# Mutating a minibinder against a cyanobacterial DUF1257 domain-containing protein

Target sequence: MSHLSILPTAYTRADLLETALQHEGFDVAKSAVMAPFNGKSHLVDLLANLPDGSPSLGWGLGSDGVITMVGDLQRLARHQSLEARLQRVARRYALLAALESMDCFGSSATMIIESF

Starting binder sequence: DEEDEVFDIYIKSFKKDFGEDEDEGNKILRKILERRAKLVEEFEDNPDDIKEYKKFKEKLRNLIEAYKDSQKETKRIKKVLKEQRKKQKKRDKK

In silico complex, binder last:
């Protein structure tokens, strides 16, 4: 039995989250529909997939202005490598946010290194 | 001081999260650490450089706060999945 859960996150910038997901190897689609097995479809702002058969994950803007994560918790709990990758996404998001505050955001890694 | 201690803790987290050598995030963080070391030395030798030192410390504080937020996200996901695994374990035993 599978169903989608909607979980609050600490993210507030979908553009930074999209970049962080891409850095971790996700294929990211915008404004997509997430359709769980035997469940109701859910519209998400970001839909992320890995090529290794891991379950899809989605993110959307919640009513309070923070981003929520949409996913099948049963399947996610079985994929410990996906959990570890999501932890790295959080770390990459933090670095991207910090680079923006330092006026280095959007630069290549070579250009960021040279600007210090 | 207290900010330096907190930053040192997060430096260890960065190395653990991004690895040592070829990750672009690690390269960026290493450069930030090198600049911090230079600015500390320059300020100690020449206090007239206080404005650049203060600007860099403010950027370091923003980096620290961003990583604190990432720790909250990591804890949320870990807690939810830990509870889900407990539920699956109970179902499997029945």
């Amino acid at each position: 039995m599978s169903h989608l859960s909607i979980l609050p996150t600490a993210y507030t910038r979908a553009d930074l989250l999209e970049t962080a997901l891409q850095h971790e190897g996700f294929d990211v689609a915008k404004s997509a529909v997430m359709a769980p097995f035997n469940g109701k479809s859910h519209l998400v702002d970001l839909l992320a997939n890995l090529p290794d058969g891991s379950p899809s994950l989605g993110w959307g803007l919640g009513s309070d202005g923070v981003i929520t994560m949409v996913g099948d918790l049963q399947r996610l709990a079985r994929h410990q490598s996906l959990e570890a990758r999501l932890q790295r996404v959080a770390r990459r998001y933090a670095l991207l946010a910090a680079l923006e505050s330092m006026d280095c955001f959007g630069s290549s890694a070579t250009m960021i290194i040279e600007s210090f | 001081d207290e900010e330096d201690e907190v930053f040192d803790i997060y430096i260890k987290s960065f190395k653990k999260d991004f690895g040592e050598d070829e990750d672009e995030g690690n390269k960026i963080l290493r450069k930030i650490l090198e600049r911090r070391a230079k600015l500390v030395e320059e300020f100690e030798d020449n206090p007239d450089d206080i404005k650049e030192y203060k600007k860099f410390k403010e950027k370091l504080r923003n980096l620290i706060e961003a990583y604190k937020d990432s720790q909250k996200e990591t804890k949320r996901i870990k807690k939810v999945l830990k509870e889900q695994r407990k539920k699956q374990k109970k179902r499997d035993k029945k």

All structures and outcomes described here are computed predictions, not laboratory measurements.

## Trial 1

With F18V and I32L, the binder is predicted to bind much more weakly than the starting sequence, which remains the parent. Its loop residue F18 lies against target R91 and R92, whereas the smaller valine holds neither. In the binder's second helix, L32 keeps target M102 but loses F116. Reduced nonpolar contact at either site could be responsible.

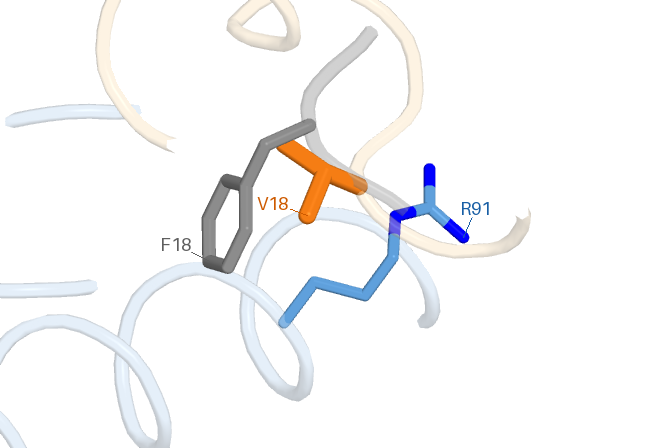
F18V near target R91, with the old binder overlaid on the new pose; old side chains are gray, new ones orange and target residues blue. Throughout, dashed lines are the polar contacts of just the one model drawn; some don't hold up in repeat predictions, and the text doesn't count them.

## Trial 2

The combination of L29V and E73Y is inferior by the score and is discarded. Shortening binder L29 removes its contact with target L95. In the binder's third helix, Y73 still meets target T9 and Y11, but gives up the glutamate's contact with A90 and its hydrogen bond to the A10 backbone.

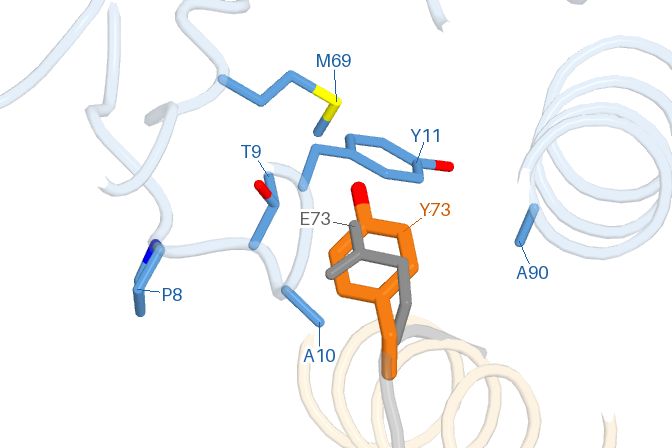
E73Y with target P8, T9, A10, Y11, M69 and A90.

## Trial 3

E24S and K93T yield a binder that is predicted to bind more tightly and becomes the parent sequence. Binder E24 has no lasting contact, but serine here hydrogen-bonds to target H23 and R92, while binder K27 and I28 gain contact with target F116. Binder position 93 stays off the interface, so the small, polar serine is the likelier contributor.

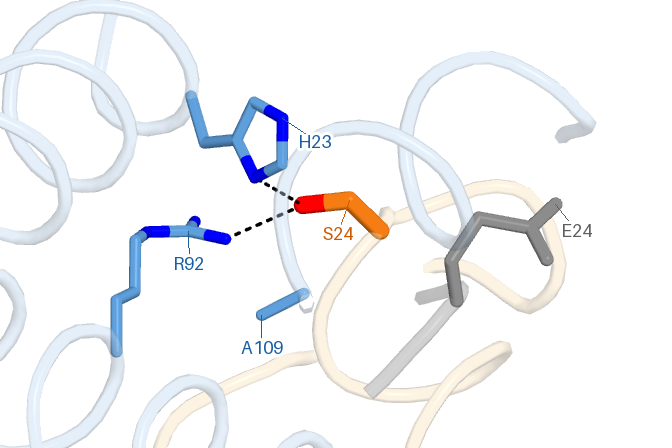
E24S with target H23, R92 and A109.

## Trial 4

Together, F18E, S24K, K59N and Q88S are far inferior to the parent sequence by the score. Binder E18 loses the phenylalanine's contacts with target R91, R92 and L95, so an opposite charge apparently cannot replace the ring beside these arginines. K24 forfeits the serine's hydrogen bonds, N59 trades target M102 for S101, and S88 no longer bonds to the target Q74 backbone.

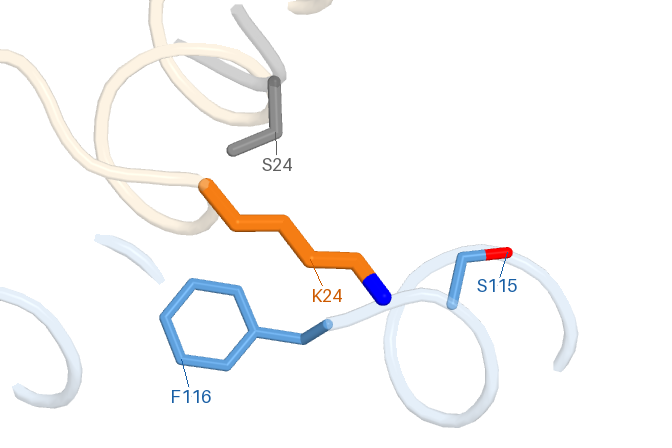
S24K near target S115 and F116, with the old binder overlaid on the new pose.

## Trial 5

A binder carrying S70A, T74L and L81F is predicted to bind more weakly and is set aside. Its L74 and F81 touch more of the target, the ring adding L86, but A70 cannot make the serine's hydrogen bond to target R91. The binder also moves, separating its F18 and D23 from target R92. These losses may outweigh the added packing.

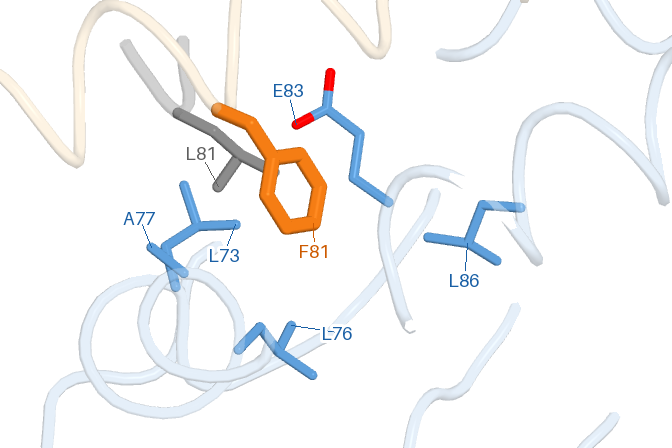
L81F with target L73, L76, A77, E83 and L86.

## Trial 6

F56Y, L63V, Q71I and K94Q make the design superior by the score, and all are carried forward. Binder V63 preserves the leucine's contacts with target A98 and M102, Y56 leaves M102, and I71 and Q94 have no stable partner. Elsewhere, binder D17 gains a backbone hydrogen bond and D23 a salt bridge, both with target R88. These may help, but the mutated residues' own contacts do not explain the gain.

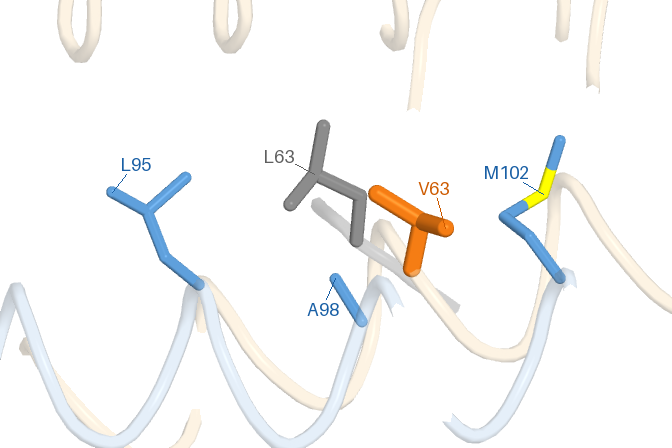
L63V with target L95, A98 and M102.

## Trial 7

After D17I, I32L, Y67L and Q84E, predicted binding is much weaker, and the parent sequence stands. In the binder's first helix, uncharged I17 cannot keep the salt bridge to target R91. L32 loses target A98 and L99, whereas L67 settles against A94 and E84 retains the glutamine's partners. The binder repositions and its D23 salt bridges break, suggesting that charge pairing helps hold this end in place.

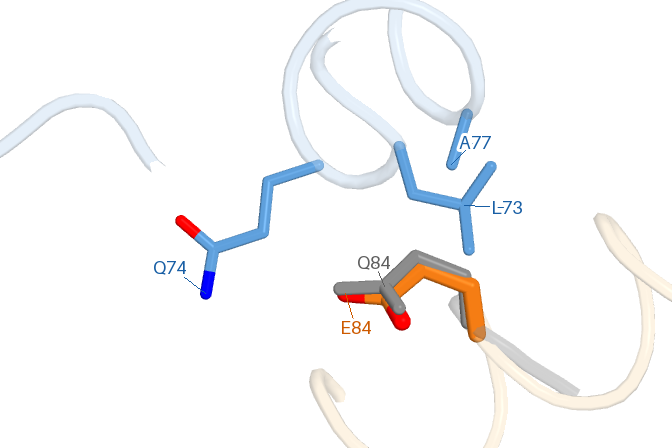
Q84E with target L73, Q74 and A77.

## Trial 8

The variant with L29K, R35Q, R76Q and R85S is far inferior by the score. Binder K29 places a charge where leucine grazed the hydrophobic target L95, and S85 loses the arginine's salt bridge to target E83 and hydrogen bond to the A77 backbone. In the altered pose, binder Q35 adds target C104 and Q76 bonds to the P8 backbone, apparently without compensating.

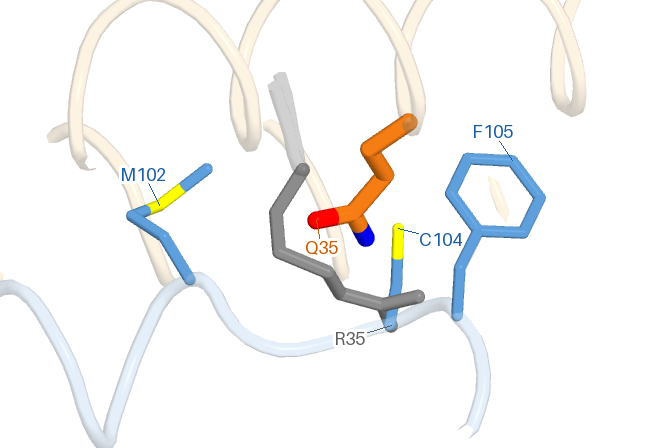
R35Q near target M102, C104 and F105, with the old binder overlaid on the new pose.

## Trial 9

F18L, S24A and E73D leave the binder far inferior by the score. No reliable bound arrangement emerges, so the new contacts are unknown. The mutations remove the ring lying against target R88, R91, R92 and L95, delete the hydroxyl that bonds to H23 and R92, and shorten the acid that reaches the A10 backbone. Any of these could matter.

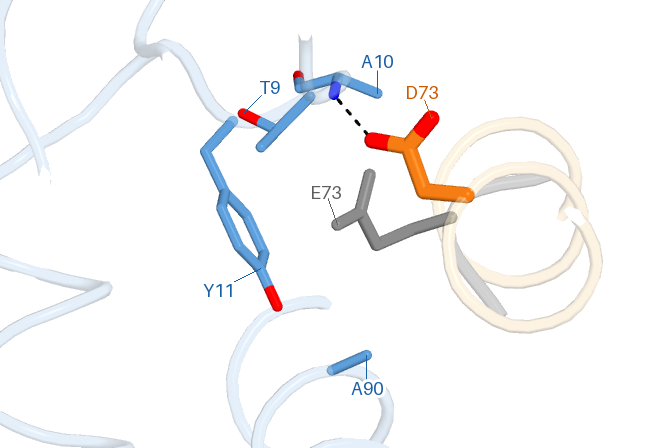
E73D with target T9, A10, Y11 and A90.

## Trial 10

With I28L, R36Y and L39F in its second helix, the binder is predicted to bind much more weakly. Its I28 rests against target L95, L96, L99 and F116, but in the displaced pose L28 holds none of them. Binder Y36 meets target M102, while F39 finds no partner. The added aromatic bulk may push the helix away, although no mutation is tested alone.

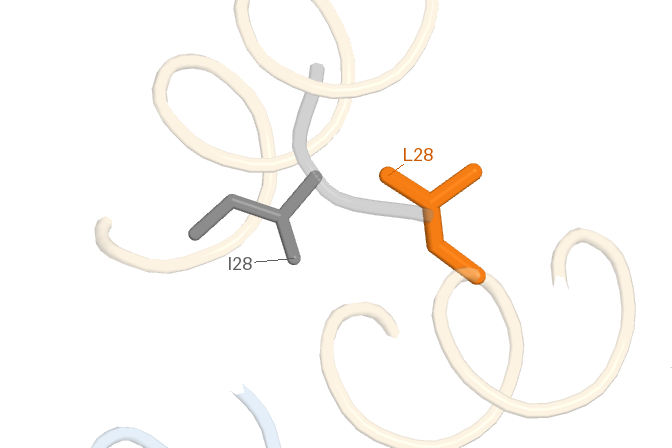
I28L, with the old binder overlaid on the new pose and no target residue close enough to draw.

## Trial 11

Introducing F14L, D17Q, I28L and I77P gives a design that is far inferior by the score, and its placement is too uncertain to assign contacts. In the parent sequence, F14 covers target A94 and L95, D17 pairs with R91, and I77 touches L86. Losing the ring or the charge could be costly, and proline is likely to disrupt the third helix.

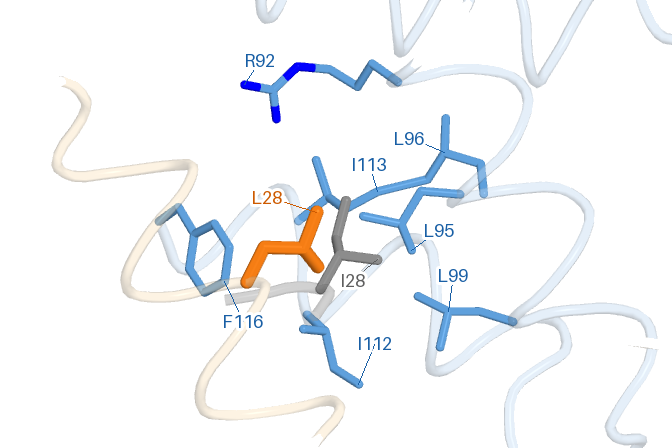
I28L with target R92, L95, L96, L99, I112, I113 and F116.

## Trial 12

The binder with R76Y, L81F and R91Y is predicted to bind more tightly and becomes the parent sequence. Its Y76 lies against target P8 instead of T9, and F81 adds L86 to the leucine's contacts with L76, A77 and E83. Binder Y91 has no lasting partner, while binder S13, Y67 and T74 gain contacts with target R91. The rings plausibly cover this nonpolar surface better, and the loss in trial 5 may have come from the mutations accompanying L81F.

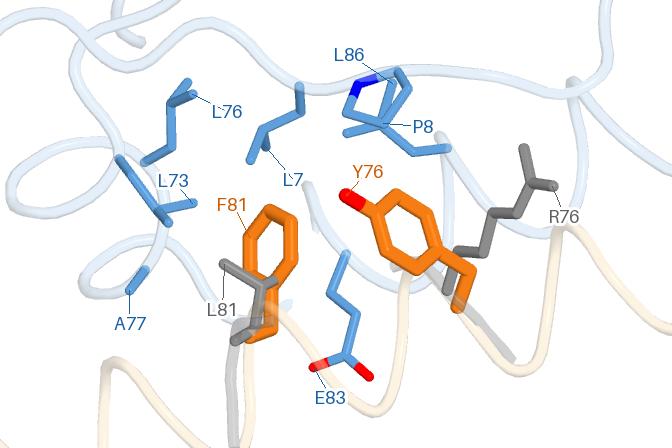
L81F and R76Y with target L7, P8, L73, L76, A77, E83 and L86.

## Trial 13

F18V and I32L, now applied to this parent sequence, give much weaker predicted binding. Binder V18 keeps target R92 and L95 but loses R88 and R91, and L32 loses L95, A98 and L99. The hydrogen bond from binder S24 to target R92 also disappears. As in trial 1, hydrophobicity alone seems insufficient, with size or branching mattering too.

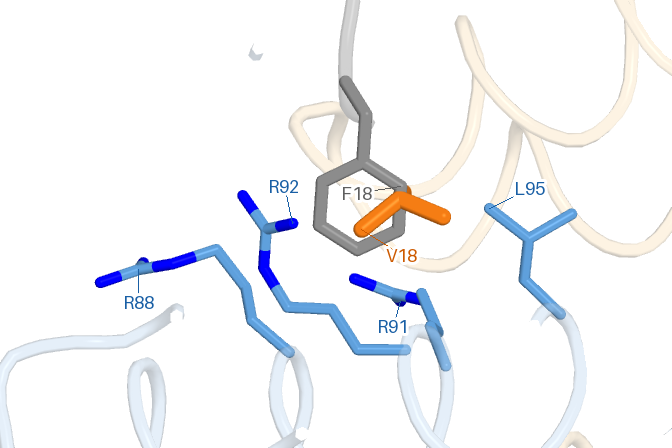
F18V with target R88, R91, R92 and L95.

## Trial 14

Combining I28L, A66I and I71V is superior by the score, and this design becomes the parent sequence. Binder A66 only brushes target A94 and A97, whereas isoleucine fits against both, plausibly filling the space above their small side chains. L28 retains target L95 and L96 but loses L99, and V71 has no stable contact. Leucine at 28 is therefore tolerated here, which casts suspicion on its companions in trials 10 and 11.

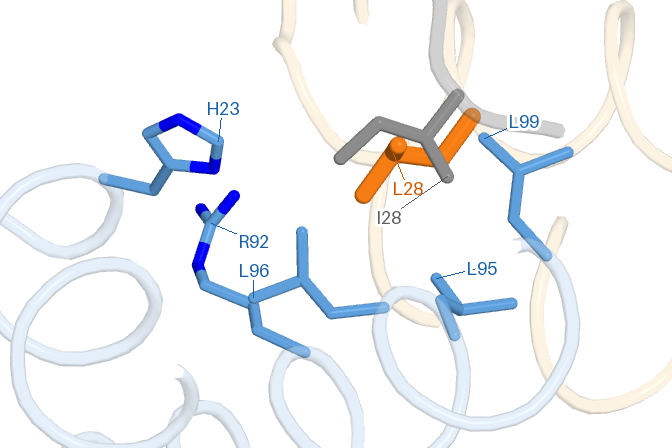
I28L with target H23, R92, L95, L96 and L99.

## Trial 15

With D23E and L28F, the design is predicted to bind much more weakly and is not kept. Binder E23 retains its charge but loses the salt bridge to target R92. F28 leaves target L96 and reaches A98, L99 and M102 as the binder moves, and binder S24 parts from target H23. The larger side chains may pull this region out of register.

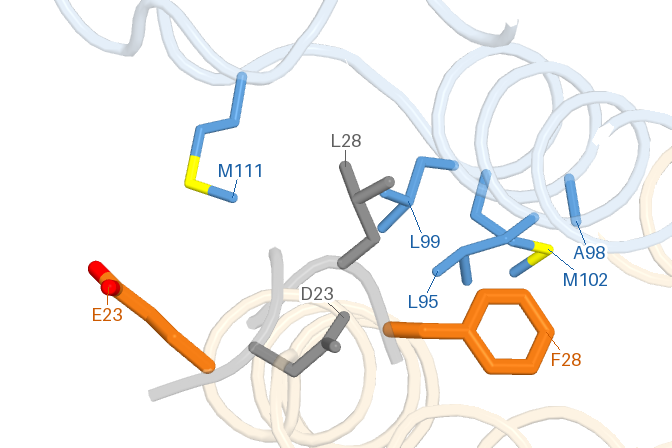
L28F and D23E near target L95, A98, L99, M102 and M111, with the old binder overlaid on the new pose.

## Trial 16

D17W, G25Q and L39Q are far inferior to the parent sequence by the score. Binder W17 loses the salt bridge to target R91, and Q39 loses a marginal contact with M102. Binder Q25 meets target R91, but the pose changes and binder F14 and F18 both leave that arginine. A side chain in place of glycine may crowd this close approach.

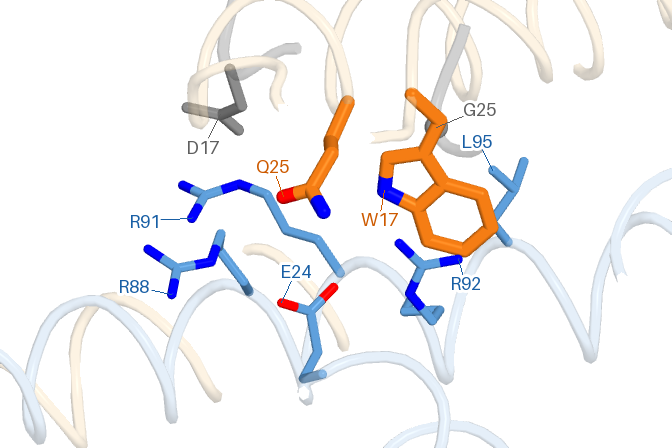
G25Q and D17W near target E24, R88, R91, R92 and L95, with the old binder overlaid on the new pose.

## What the predictions favor

The best design is that of trial 14, which also carries the mutations of trials 3, 6 and 12. It is far superior to the starting sequence by the score, and its interface is predicted with confidence.

Final binder sequence: DEEDEVFDIYIKSFKKDFGEDEDSGNKLLRKILERRAKLVEEFEDNPDDIKEYKKYKEKLRNVIEIYKDSVKETKYIKKVFKEQRKKQKKYDTQ

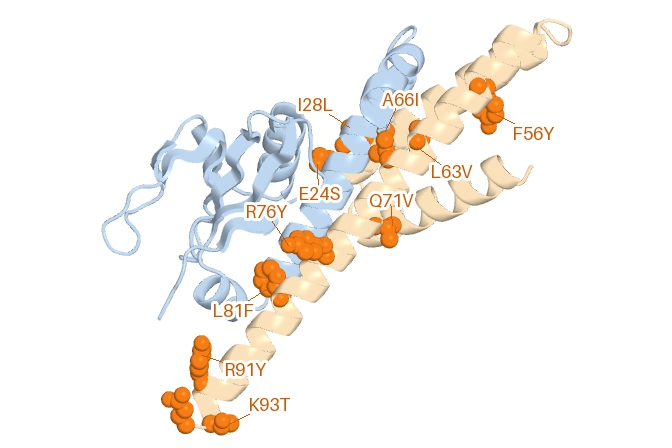
The final complex, with the target pale blue, the binder pale orange and side chains that differ from the start as orange spheres.

Around target R88, R91 and R92, the predictions favor phenylalanine at binder positions 14 and 18, aspartate at 17 and 23, and serine at 24, which also bonds to target H23. The nonpolar stretch from target A94 to M102 suits aliphatic side chains, namely binder L28, L29, I32, V63 and I66, with binder R35 pairing with target D103 at its edge.

Along the binder's third helix, the favored design has E73 bonding to the target A10 backbone, Y76 against P8, and F81 between L76 and L86. Binder R85 pairs with target E83, and binder Q88 bonds to the Q74 backbone.

The predictions disfavor replacing binder F18, removing the charge at 17, altering S24 or E73, and substituting leucine for I32. They also count against extra bulk at 23, 25 or 28 and proline at 77. Because every mutation is tested alongside others, these preferences are inferences from combinations.